Student: The target is the nucleoid-associated protein CMG75_01785 from a Marinimicrobia bacterium: MFGKGNFQNILKQAKNVQKKIEETQAELEKLVLIGQAGGGMVEAKINGKYELLSLKIDPDLLGDDIEMIEDLVVAAVNQGVKKANKASQKKMSSVSGSMMSELGNLNLQSDS

The starting minibinder is: LEELLRGLEPEARAEVEALIREAERFVRENGIPQETAEEFRDVVAPMIERSGGRGIAGRVRRFHRRYFRFHRKKLRAAQ

Where do they meet?

Tutor: The target offers a glycine-rich loop, Gly38 to Gly40, beside hydrophobic Met41, Met68 and Leu72, bordered by acidic residues. The binder faces them with helix 3, including positions 35 to 50, and helix 4, including 59 to 74. All structures and outcomes here are computed, not measured. Each step alters the template, the best binder so far.

Student: What about histidine in place of Arg59 and arginine in place of Phe70?

Tutor: That scores below the template. Arg59 pairs with the target's Asp65, Glu67 and Asp71, while Phe70 lies against its Gly40, Met41 and Asp58. The variant has no reliable pose, so blaming the lost charge or ring is only inference.

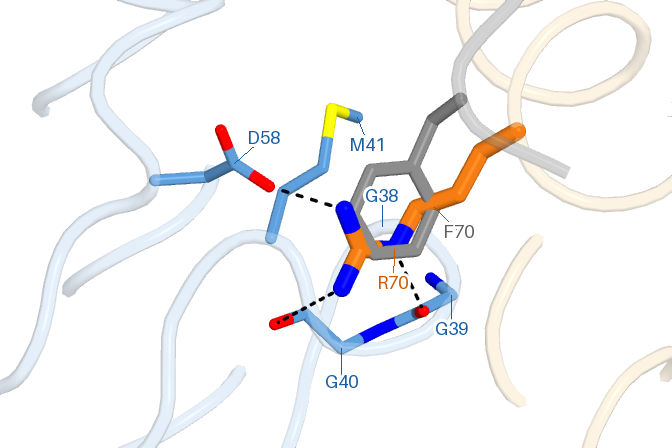
Arginine (orange) in place of Phe70 (gray), with target Gly40, Met41 and Asp58 in blue. In every panel, a dashed line is a polar contact in that particular model; only those that persist from model to model count as bonds in the text.

Student: Glutamate in place of Arg50, with tryptophan in place of Tyr67?

Tutor: It comes out behind. Arg50 forms salt bridges with target Glu70 and Asp71, which would probably repel glutamate. Tyr67 rests on target Gly38, where tryptophan may be too bulky. The new contacts are uncertain.

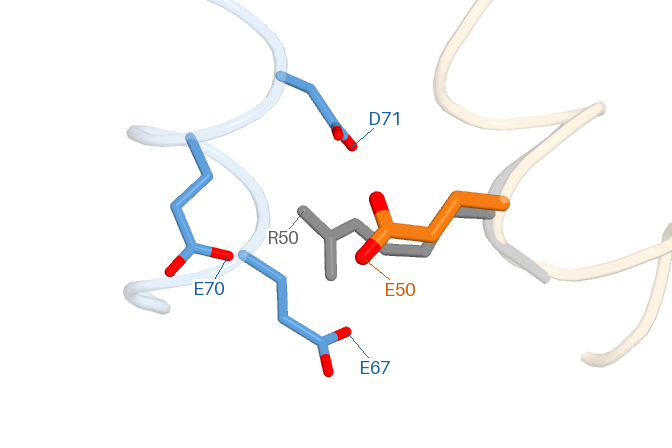
Glutamate in place of Arg50, overlaid on the template's pose near target Glu67, Glu70 and Asp71.

Student: Methionine in place of Val43 and tyrosine in place of Arg62?

Tutor: The pair scores below the template. Val43 fits against target Asp71 and Leu72, whereas Arg62 only grazes target Asp65 and Met68. Crowding is possible, but no dependable pose shows it.

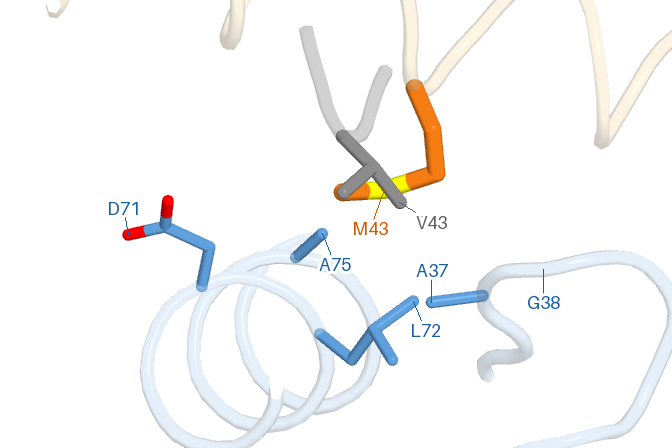
Methionine in place of Val43, near target Asp71, Leu72 and Ala75.

Student: Glutamate in place of Arg50, now with valine in place of Phe70?

Tutor: The template stays ahead. The variant's placement is unclear, but it reverses a charge facing target acids and shrinks the side chain covering target Met41. Either could hurt.

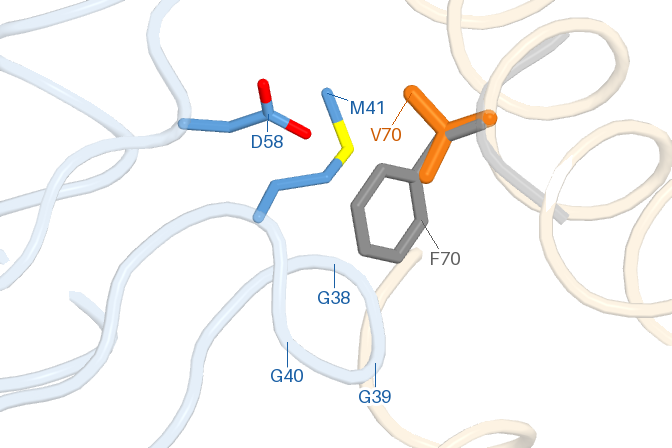
Valine in place of Phe70, overlaid on the template's pose near target Gly40 and Met41.

Student: Lysine in place of Arg50 and isoleucine in place of Phe70?

Tutor: This also falls behind, without a trustworthy pose. Positive charge and hydrophobicity both survive, which suggests that shape matters at one position or both.

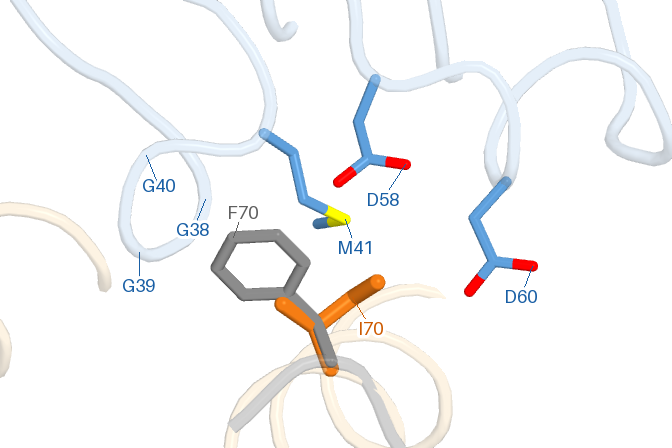
Isoleucine in place of Phe70, near target Gly40, Met41 and Asp58.

Student: Tyrosine in place of Met47 and isoleucine in place of Phe63?

Tutor: The prediction puts it behind. Met47 touches target Asp71, and Phe63 spans target Met41, Met68 and Leu72. Isoleucine may cover that oily patch less well, though the new arrangement is unresolved.

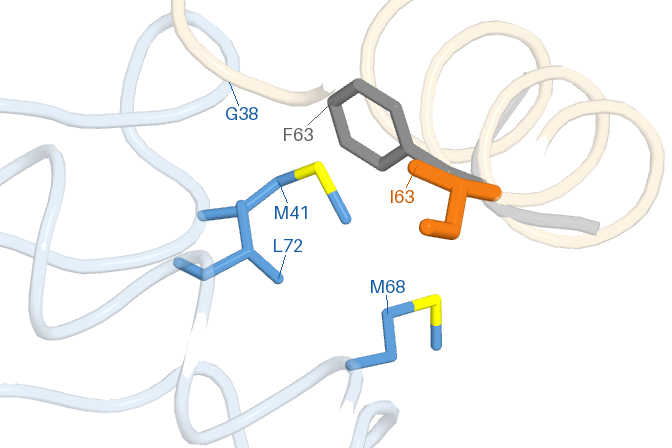
Isoleucine in place of Phe63, overlaid on the template's pose near target Met41, Met68 and Leu72.

Student: Tyrosine in place of Arg50 and tryptophan in place of Phe70?

Tutor: It scores below the template and cannot be placed reliably. Tyrosine cannot make arginine's salt bridges, and tryptophan may crowd the target's loop, but the effects are inseparable here.

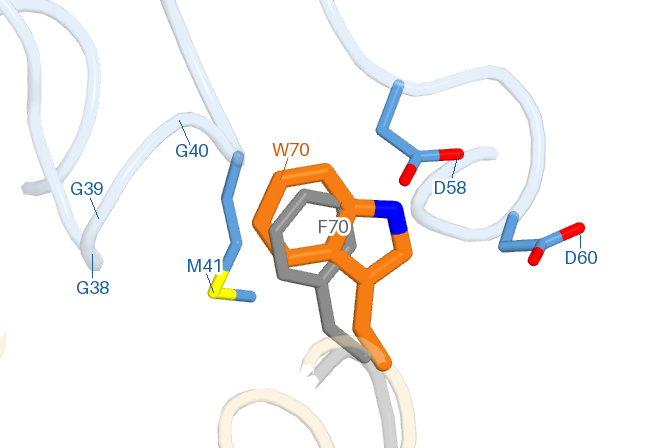
Tryptophan in place of Phe70, overlaid on the template's pose near target Gly40, Met41 and Asp58.

Student: Alanine in place of Arg66?

Tutor: That comes out ahead and becomes the template. Alanine gives up a salt bridge to target Asp64 but still touches target Met68. Binder Tyr67 now reaches target Met41, while binder Arg50 stops leaning on target Glu67. Removing a long side chain may let the hydrophobic surfaces settle together.

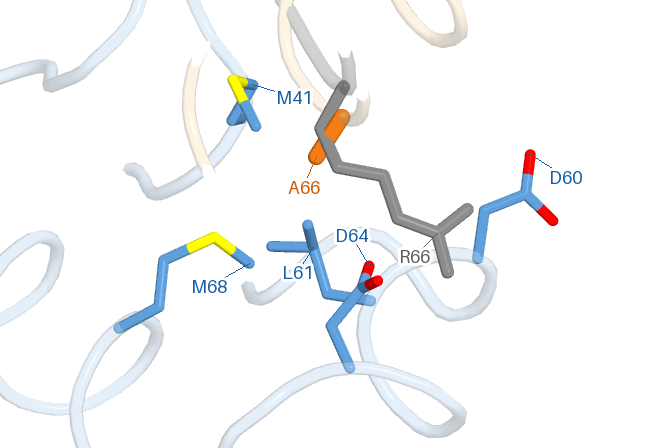
Alanine in place of Arg66, near target Met41, Asp64 and Met68.

Student: Leucine in place of Met47?

Tutor: Leucine scores below the new template. Both side chains touch target Asp71, and binder Arg50 and Arg59 even gain contacts with it, so the contacts don't explain the drop.

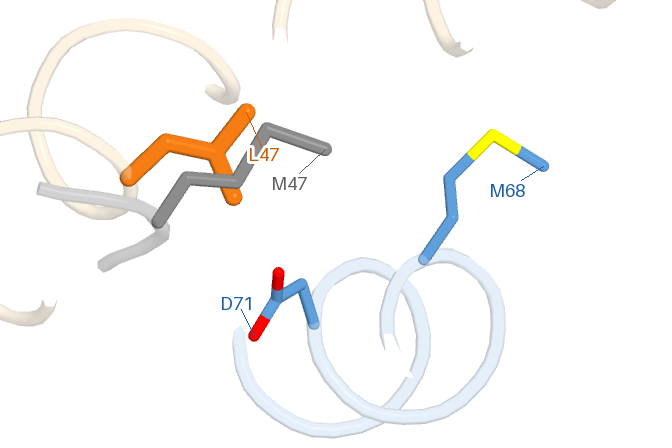
Leucine in place of Met47, near target Met68 and Asp71.

Student: Glutamine in place of Glu39 and phenylalanine in place of Tyr67?

Tutor: Together they score above the template, and both carry forward. Glutamine keeps the hydrogen bond to target Gly39's backbone, loses one to target Gln79, and shifts its packing from the loop to target Gln36. Phenylalanine still covers target Gly38 and Met41. Shedding negative charge near an acidic target could help, as could dropping a hydroxyl beside a hydrophobic patch.

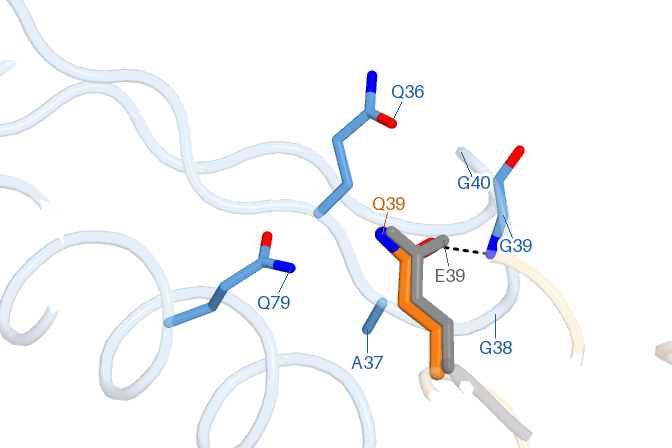
Glutamine in place of Glu39, near target Gln36, Gly39 and Gln79.

Student: Proline in place of Arg50 and tyrosine in place of His71?

Tutor: That lands far behind, with no credible pose. Proline removes the salt bridges to target Glu70 and Asp71 and may distort helix 3. His71 hydrogen-bonds to the target's Gly38 backbone and rests on its Gly39, a fit tyrosine may not reproduce.

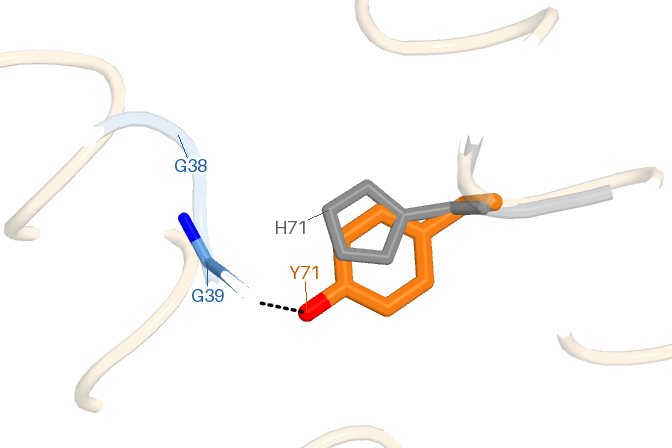
Tyrosine in place of His71, near target Gly38 and Gly39.

Student: Tyrosine in place of both Met47 and Phe63?

Tutor: It scores below the template. Met47 lies against target Met68 and Asp71, whereas Tyr47 merely brushes the latter, and binder Arg50 loses its bridge to target Glu70. Tyr63 keeps phenylalanine's partners, though burying its hydroxyl may also cost something.

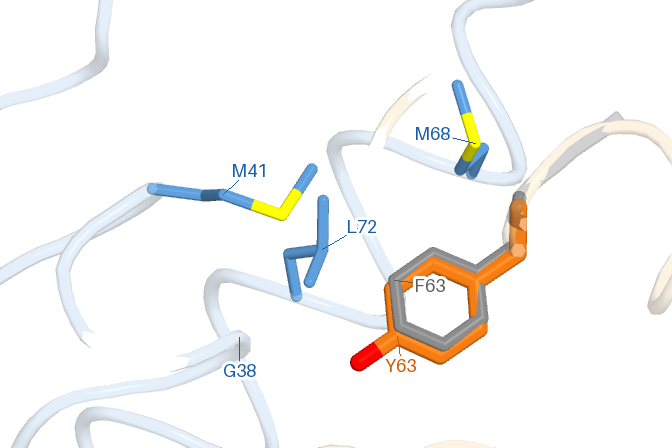
Tyrosine in place of Phe63, near target Met41, Met68 and Leu72.

Student: Valine in place of Pro46 and arginine in place of Glu49?

Tutor: This pair comes out ahead and joins the template. Proline hardly reaches target Asp71, while valine nestles against target Asp71, Val74 and Ala75. Binder Arg50 gains a hydrogen bond to target Glu67's backbone, though binder Val43 and Met47 lose some packing. Position 49 has no lasting contact either way, but its positive charge may contribute alongside valine's fit and a more regular helix.

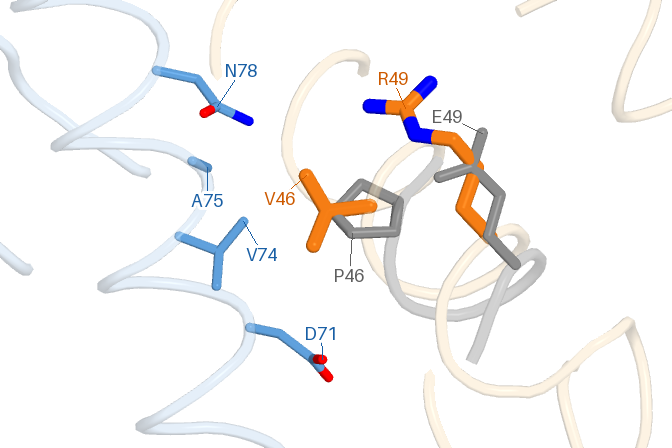
Valine in place of Pro46 and arginine in place of Glu49, with target Asp71, Val74 and Ala75.

Student: Leucine in place of Thr36 and methionine in place of Phe63?

Tutor: Those score below the template. Position 36 touches target Gly39 either way. Methionine keeps target Met68 but loses Met41 and Leu72, making reduced coverage the likelier cause.

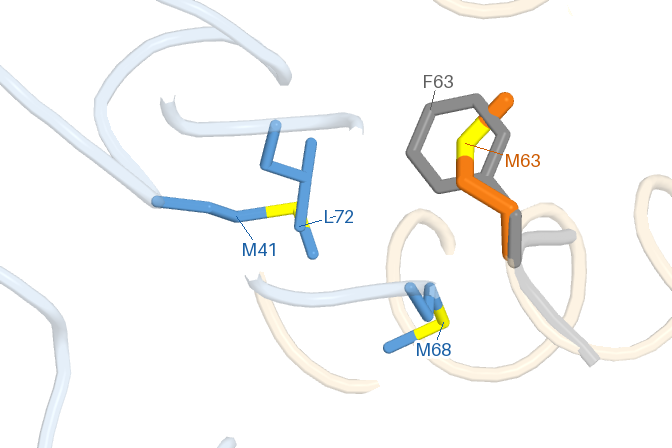
Methionine in place of Phe63, near target Met41, Met68 and Leu72.

Student: Isoleucine in place of Lys74?

Tutor: It comes out about level, so the template stands. A hydrogen bond to target Gly39's backbone disappears, perhaps offset by a new salt bridge between binder Lys73 and target Asp58.

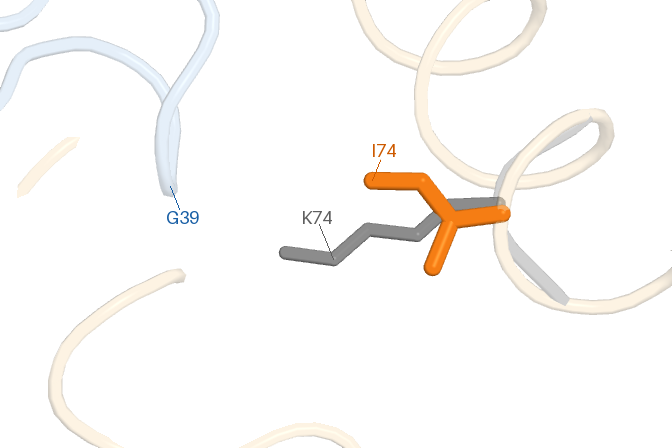
Isoleucine in place of Lys74, near target Gly39.

Student: Serine in place of Phe67 and tyrosine in place of Arg69?

Tutor: The variant falls behind. Phe67 covers target Gly38 and Met41, while serine scarcely reaches the latter. Tyrosine loses Arg69's salt bridge to target Asp64 and its hydrogen bond to target Asp60's backbone. Either loss could matter.

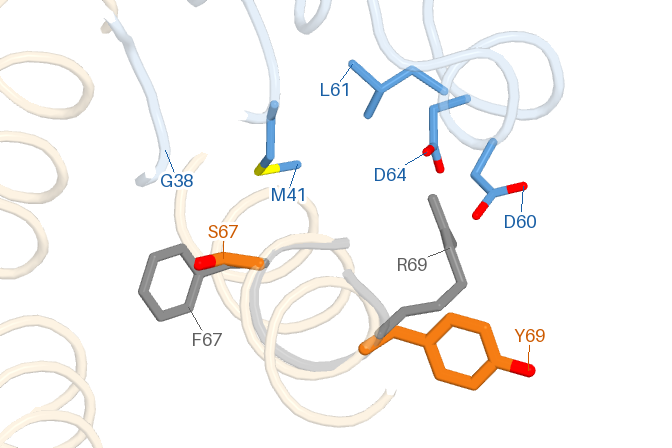
Serine in place of Phe67 and tyrosine in place of Arg69, with target Gly38, Met41, Asp60 and Asp64.

Student: Proline in place of Glu35 and tyrosine in place of Phe70?

Tutor: That roughly ties, and neither is kept. Proline loses a hydrogen bond to target Gln79. Tyrosine preserves the ring's packing and adds a hydrogen bond to target Gly40's backbone. The effects may cancel, or both may be small.

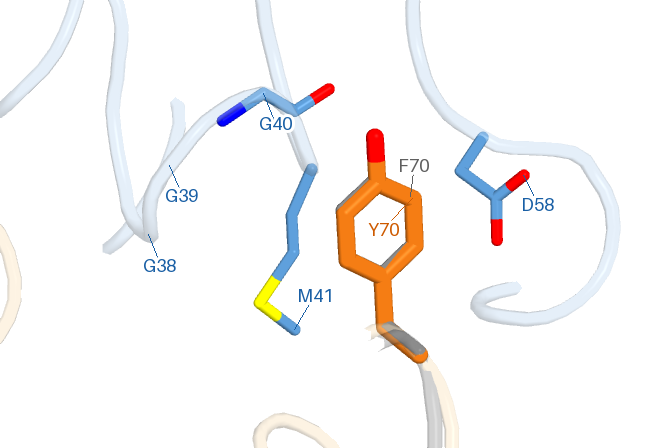
Tyrosine in place of Phe70, near target Gly40, Met41 and Asp58.

Student: Which design leads overall?

Tutor: The one carrying Gln39, Val46, Arg49, Ala66 and Phe67. It scores far above the start, with a confidently predicted interface: LEELLRGLEPEARAEVEALIREAERFVRENGIPQETAEQFRDVVAVMIRRSGGRGIAGRVRRFHRAFFRFHRKKLRAAQ

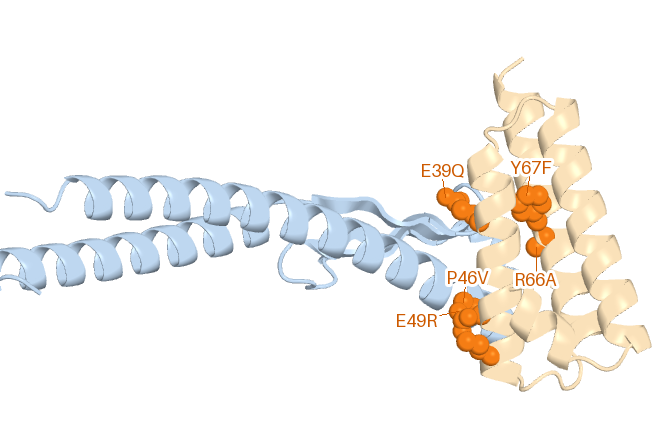
The final complex, with the target pale blue, the binder pale orange and side chains differing from the start as orange spheres.

Student: So what does this target want from a binder?

Tutor: The predictions favor aromatic rings on helix 4: Phe63 across target Met41, Met68 and Leu72, with Phe67 and Phe70 against the glycine-rich loop, whose lack of side chains lets flat rings approach. Tyrosine seems tolerable at 70. They favor alanine at binder position 66, valine at 43 and 46, and methionine at 47, with Gln39 and His71 hydrogen-bonding to the loop's backbone. Around this core, the binder's Arg50, Arg59, Arg62, Arg69 and Lys73 meet the target's acids.

They discourage replacing Arg50, removing those rings, or putting proline at 46 or 50, although that evidence comes from paired substitutions. And as position 66 suggests, a salt bridge is not always worth keeping.